Scientist: A lone tyrosine sits in a short loop, flanked by helices, at the site this nanobody is modelled against. The target is the UPF0235 protein HVN35_01075 from Methanobacteriaceae.

Target sequence: MNRVQSTAKGITVNIEVSPNSSKFQITGYNQWRQTLEVKIKAPPSKGKANKEIMKEFSKLTGYETEIVSGHKSRRKTLRINGITEQSFVNILKKLKIDL

Starting nanobody: QVQLVESGGGLVQAGGSLRLSCAVSGRTSSILTVGWFRQAPGKEREFVATINVIIDYELYADSVKGRFTISRDTAKNMVFLQMNSLKIEDTALYYCAVKVNTKGLNVKKAGSYNYWGQGTQVTVSS

Predicted structure:
Amino acid sequence: MNRVQSTAKGITVNIEVSPNSSKFQITGYNQWRQTLEVKIKAPPSKGKANKEIMKEFSKLTGYETEIVSGHKSRRKTLRINGITEQSFVNILKKLKIDL
Amino acid sequence: QVQLVESGGGLVQAGGSLRLSCAVSGRTSSILTVGWFRQAPGKEREFVATINVIIDYELYADSVKGRFTISRDTAKNMVFLQMNSLKIEDTALYYCAVKVNTKGLNVKKAGSYNYWGQGTQVTVSS
Repeated sequence: MNRVQSTAKGITVNIEVSPNSSKFQITGYNQWRQTLEVKIKAPPSKGKANKEIMKEFSKLTGYETEIVSGHKSRRKTLRINGITEQSFVNILKKLKIDL
Repeated sequence: QVQLVESGGGLVQAGGSLRLSCAVSGRTSSILTVGWFRQAPGKEREFVATINVIIDYELYADSVKGRFTISRDTAKNMVFLQMNSLKIEDTALYYCAVKVNTKGLNVKKAGSYNYWGQGTQVTVSS
């Protein structure tokens, strides 16, 4: 339900994934679903898509990212270990994404 | 495969300024983040500042926020730490470090970084 949840280990965030794009991109936030909209390059093969998501969110945020639910779904929950909610919000603002 | 050389350390009075430089060479295209860390005698190496090379996002330790600025010059493969309003407790050996992959990535944790410089000493006197 929450757009971003603070935990002792970092944050969790819900995403919706669109595969087969020309580049990895966080494109927006869906206020109704409370999900980040994410385009990825990988085809819908679940292993390749999940690898790309974890790698690209880790690179972008500076913290190791894991998928904690939705491994076989276009809707996934990520955990970004060690980051604060404020840092994540600020990174998204630098990408012109408002939660 | 990445080499780092720090410079710009020295002796400075409290309230003064120094600018540290980190010259980066080797396989620089793999670098995800560059960090500055410091270690005072008898203490553990602590996070100072980091810059994400993808979007130039800067992050600072609370103890230096507002006083220190990290920046980079991509044409020269240089990273800088501008240190203003220096305090005696800033006395330490300062290291630059780089992270080149996403495994165990945590920009605030020294142990996650792959390559380190030799360090440059900063000594702040009263």

How is the site arranged?

Colleague: That tyrosine is the target's Y63, between G62 and E64. The nanobody's CDR3 lies along this loop, CDR1 meets the helix carrying K59, and CDR2 reaches across to the helix carrying I91. Numbering is sequential along each chain, with no antibody scheme. Every structure and binding effect we discuss is computed rather than measured. Each variant is compared with the incumbent, the best design so far.

Scientist: The binder's Y57, in CDR2, rests against the target's N90, I91 and K94. Would Y57->L be expected to raise or lower binding?

Colleague: Lower it sharply, most likely. No reliable binding pose emerges. Leucine probably cannot cover that stretch of helix as a broad tyrosine ring does.

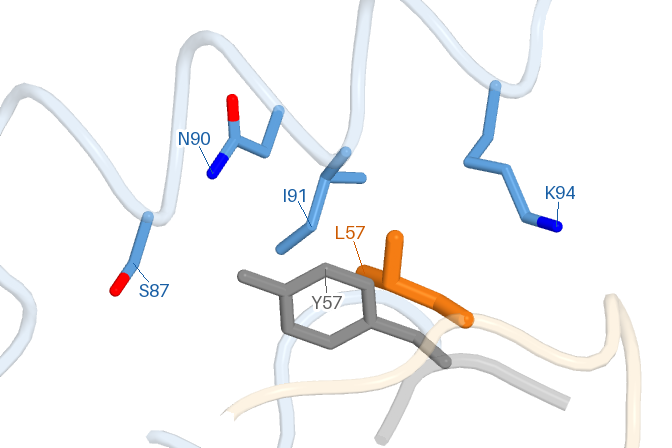
Y57->L beside target S87, N90, I91 and K94, with the old side chain gray, the new one orange and target residues blue. Each close-up shows one of several predicted models, with close polar atoms joined by dashes; the discussion ignores those that don't recur across predictions.

Scientist: In CDR3, V107 lies against the target's G62 and Y63, with a backbone hydrogen bond to G62. Does V107->H push the predicted affinity up or down?

Colleague: Far down, in the prediction, and the binder's placement becomes uncertain. Compact, branched valine favors an extended backbone and may fit this loop better than a larger, polar ring.

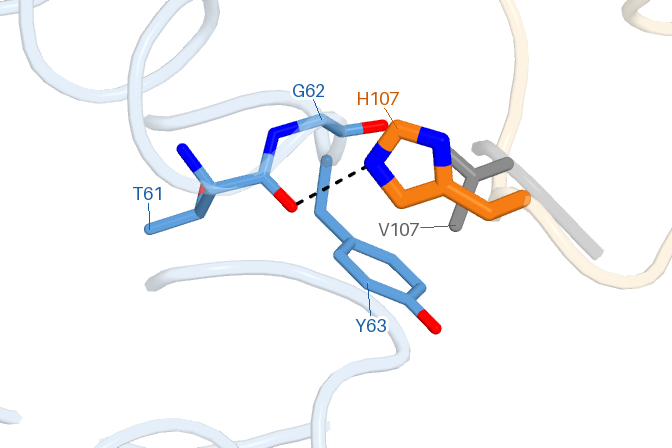
V107->H near target T61, G62 and Y63.

Scientist: Its neighbor N106 leans on the target's Y63. Is N106->I a help, a hindrance or neither?

Colleague: A major predicted hindrance, with no dependable pose. Asparagine's flat amide may suit the aromatic ring, or support the shape of CDR3, in a way isoleucine cannot.

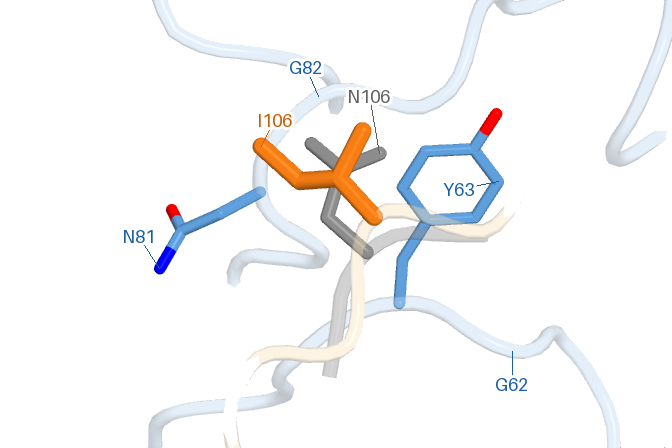
N106->I with target G62, Y63, N81 and G82.

Scientist: Also in CDR3, T102 touches the target's S58 and K59. L105 touches S58 and G62 and shares a backbone hydrogen bond with E64. Is T102->G + L105->F predicted to raise or lower binding?

Colleague: Lower it greatly, most likely; the complex is left unsettled. Glycine could loosen the loop and phenylalanine could crowd it, but I cannot separate their effects.

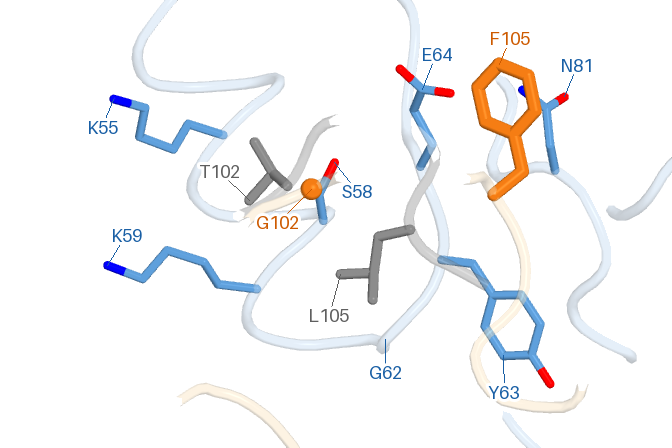
T102->G + L105->F laid onto the incumbent's pose, near target S58, K59, G62, Y63 and E64.

Scientist: Take Y57, on the target's N90, I91 and K94, together with T102, on S58 and K59. Does Y57->F + T102->S move the modelled affinity up or down?

Colleague: Down, by prediction, again without a trustworthy pose. Only a hydroxyl and a methyl are removed. Either could matter, so a ring at 57 and a small alcohol at 102 are apparently not enough.

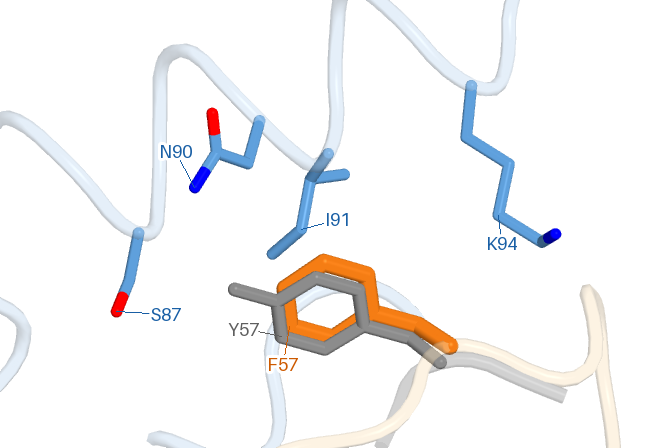
The Y57->F swap beside target S87, N90, I91 and K94.

Scientist: What is your verdict on T102->H alone, at that same contact with the target's S58 and K59?

Colleague: A large hindrance, as computed, and no convincing pose forms. The ring may be too bulky against the helix. With the smaller replacements also losing, threonine looks well sized, though those came paired with other swaps.

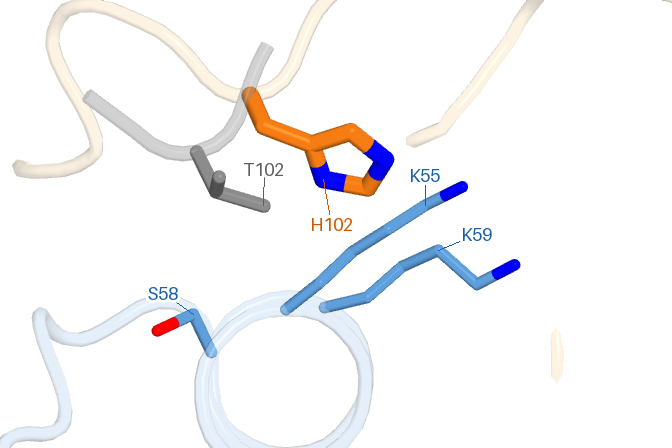
T102->H facing target K55, S58 and K59.

Scientist: In CDR1, L32 rests on the target's K59. Is L32->R expected to raise or lower binding?

Colleague: Lower it a great deal, most likely, with no clear docking position. Leucine can lie along lysine's hydrocarbon stem, whereas arginine would bring extra length and a like charge.

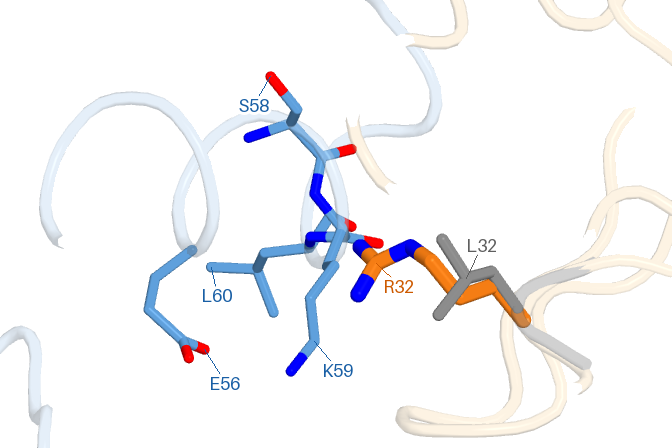
L32->R laid onto the incumbent's pose, near target E56, S58, K59 and L60.

Scientist: Besides L32 on the target's K59, there is N52 in CDR2, hydrogen-bonded to the backbone of K59 and L60. Does L32->I + N52->L send the computed affinity up or down?

Colleague: Up, by prediction, and this variant becomes the incumbent. I32 still touches K59, while L52 gives up the hydrogen bonding and nestles against the target's T61 and G62. Nonpolar contact may serve the helix's end better, but neither swap can take the credit alone.

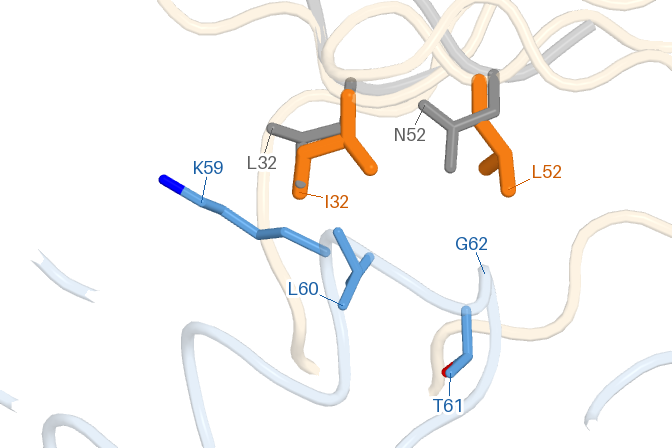
L32->I + N52->L with target K59, L60, T61 and G62.

Scientist: In this incumbent, CDR2's I55 touches the target's I91. L105 covers S58, G62 and Y63 and keeps its backbone bond to E64. Is I55->M + L105->K a help or a hindrance?

Colleague: A severe predicted hindrance, leaving no credible pose. Both swaps replace branched hydrocarbons with more flexible chains, and lysine adds charge. Either could disturb the fit.

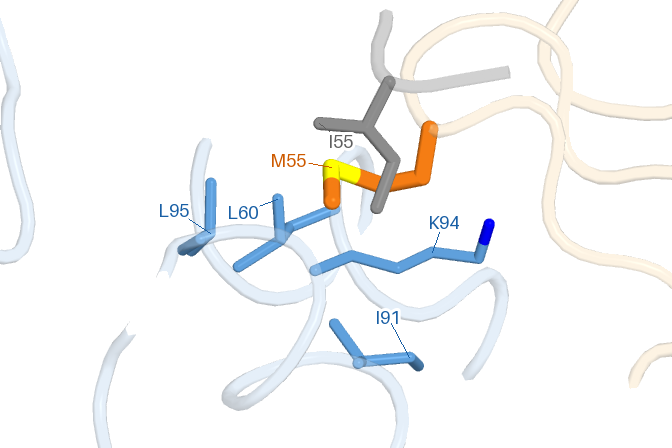
The I55->M swap among target L60, I91, K94 and L95.

Scientist: Would L105->R by itself, at that spot over the target's S58, G62 and Y63, be expected to raise or lower binding?

Colleague: Lower it steeply, most likely, and the pose is unresolved. Although the target's acidic E64 is nearby, leucine's bond to it runs through the backbone. The side chain's role seems to be nonpolar packing, which arginine suits poorly.

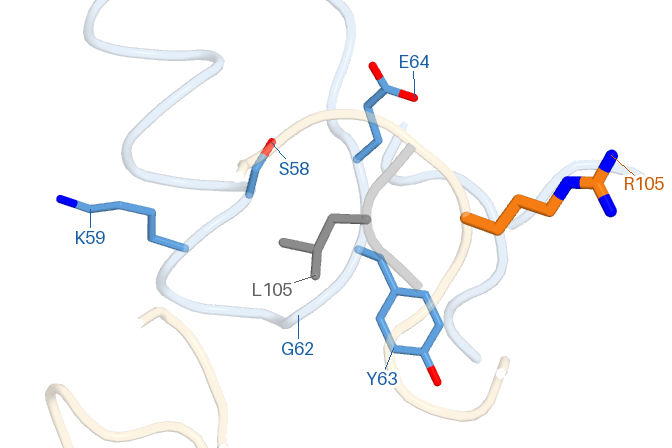
L105->R laid onto the incumbent's pose, over target S58, K59, G62, Y63 and E64.

Scientist: Back to N106, against the target's Y63. Does N106->S take the predicted affinity up or down?

Colleague: Well down, in the model, with no firm placement. A small polar residue fares poorly, as isoleucine does, which suggests that asparagine's particular shape or amide matters.

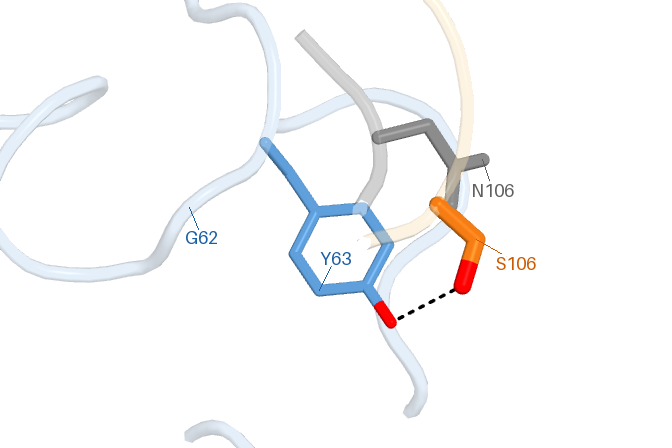
N106->S beside target G62 and Y63.

Scientist: I54, in CDR2, lies against the target's K59. What is the verdict on I54->R?

Colleague: A predicted help, and it joins I32 and L52 in the incumbent. R54 forms a salt bridge with the target's E56, and the binder's I55 gains contact with L60. The arginine also sits close to the positive K59, but reaching an acidic partner seems to outweigh that repulsion.

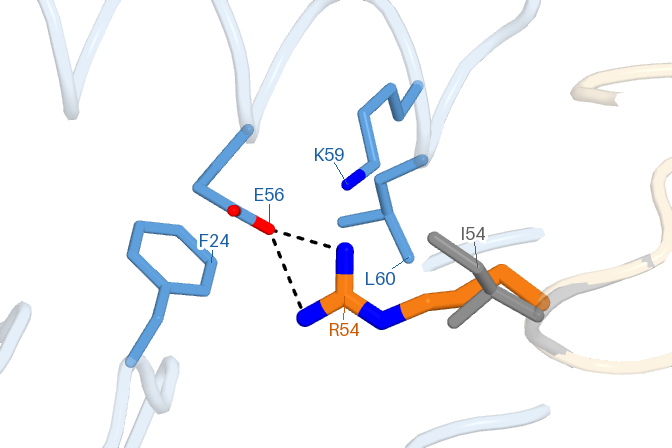
I54->R with target F24, E56, K59 and L60.

Scientist: I32 still rests on the target's K59. Would I32->F be expected to raise or lower binding?

Colleague: Lower it markedly, most likely. Phenylalanine touches K59 too, so the contacts don't explain the drop. Taken with the arginine result, it hints that this position prefers a modest aliphatic side chain.

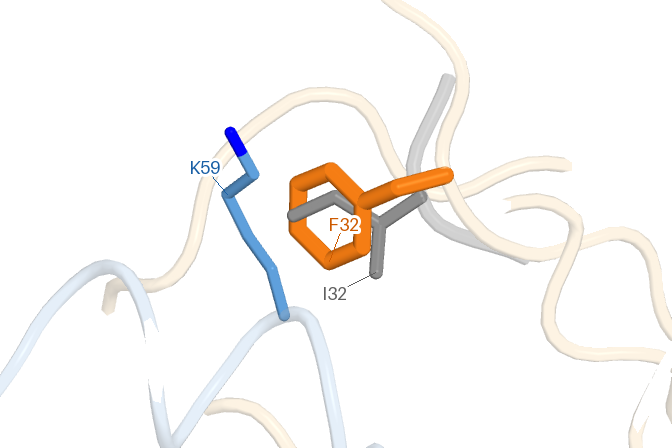
I32->F against target K59.

Scientist: V107 holds its backbone bond to the target's G62 and its contact with G62 and Y63. Does V107->R shift the modelled affinity up or down?

Colleague: Down, by prediction. Arginine keeps those contacts, but the binder's L52 loses G62 while I55 picks up I91. As with histidine, a larger polar side chain may sit less comfortably here than valine.

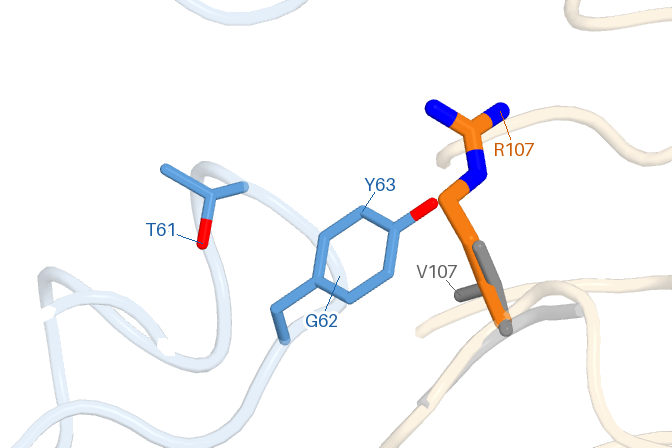
V107->R near target T61, G62 and Y63.

Scientist: L105 spans the target's S58, G62 and Y63 and bonds to E64's backbone. Is L105->G a help, a hindrance or neither?

Colleague: A big computed hindrance. The backbone bond survives, but the side-chain packing disappears. Elsewhere in the binder, G104 loses its hydrogen bond to E64, T102 leaves S58, and L52 leaves G62. L52 and I55 now touch the target's I91, and Y57 reaches S87. Leucine apparently helps seat the whole of CDR3, and those new contacts do not compensate.

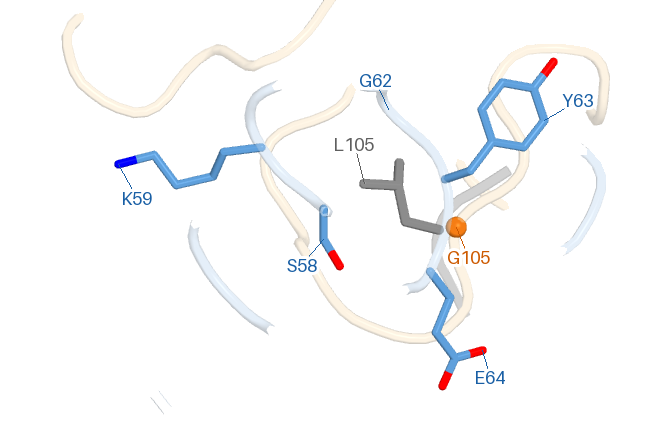
L105->G over target S58, K59, G62, Y63 and E64.

Scientist: In CDR2, the binder's D56 only grazes the target's K94, and its L59 just brushes S87. Is D56->F + L59->Q predicted to raise or lower binding?

Colleague: Lower it, most likely. Q59 gains a hydrogen bond to the target's Y63, while F56 remains marginal. The binder's L52 loses G62, and I55 trades K94 for I91. The lost packing, or the removal of an acid near lysine, may outweigh the new bond; the pair leaves that open.

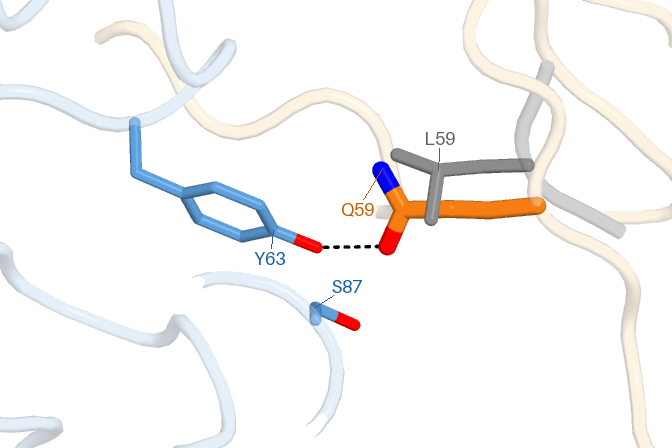
The L59->Q swap with target Y63 and S87.

Scientist: And D56->E, at the binder's same glancing contact with the target's K94: does the computed affinity go up or down?

Colleague: Up, by prediction, so it enters the incumbent. Glutamate still hardly reaches K94, and the contacts offer no explanation. A longer acid might be better placed for a loose attraction to lysine, but that is conjecture.

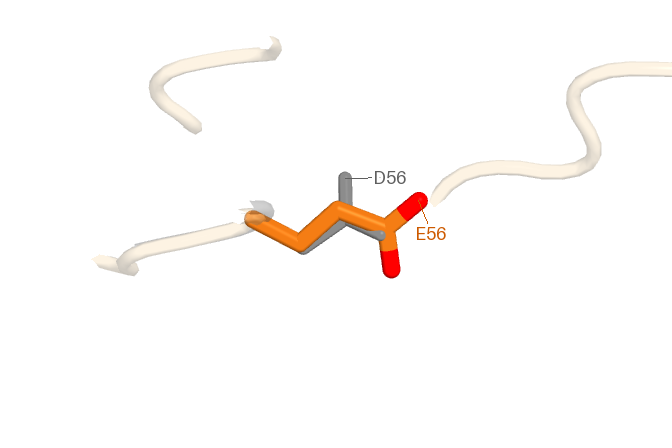
D56->E, with no target residue close enough to be drawn.

Scientist: Which design comes out best overall?

Colleague: The one carrying L32->I + N52->L + I54->R + D56->E. It is predicted to bind far better than the starting nanobody, and its interface is modelled with confidence.

Final sequence: QVQLVESGGGLVQAGGSLRLSCAVSGRTSSIITVGWFRQAPGKEREFVATILVRIEYELYADSVKGRFTISRDTAKNMVFLQMNSLKIEDTALYYCAVKVNTKGLNVKKAGSYNYWGQGTQVTVSS

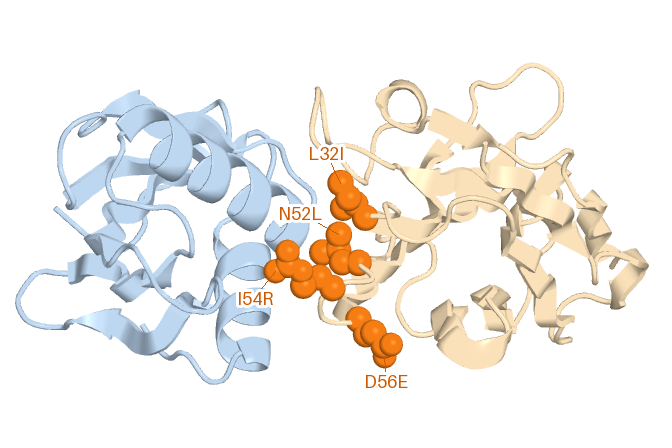
The whole final complex, with the target pale blue, the binder pale orange and the side chains that differ from the start as orange spheres.

Scientist: So what does this target want from a binder?

Colleague: The predictions favor a CDR3 that follows the target's loop, with backbone hydrogen bonds from G104 and L105 to E64 and from V107 to G62. Its side chains are best kept: threonine at 102 against the target's K55 and S58, leucine at 105 over S58, G62 and Y63, and asparagine at 106 and valine at 107 against Y63.

Along the helices, they favor tyrosine at binder position 57 across the target's N90, I91 and K94, with isoleucine kept at 55 against L60. Isoleucine at 32 on K59 and leucine at 52 on T61 and G62 are supported as a pair. Charge pays at the edges, with arginine at 54 reaching the target's E56 and, for unclear reasons, glutamate at the binder's own position 56.

They disfavor larger or positively charged side chains at binder positions 32, 105 and 107, histidine at 102, stripping 105 to glycine, and replacing the ring at 57 or the amide at 106.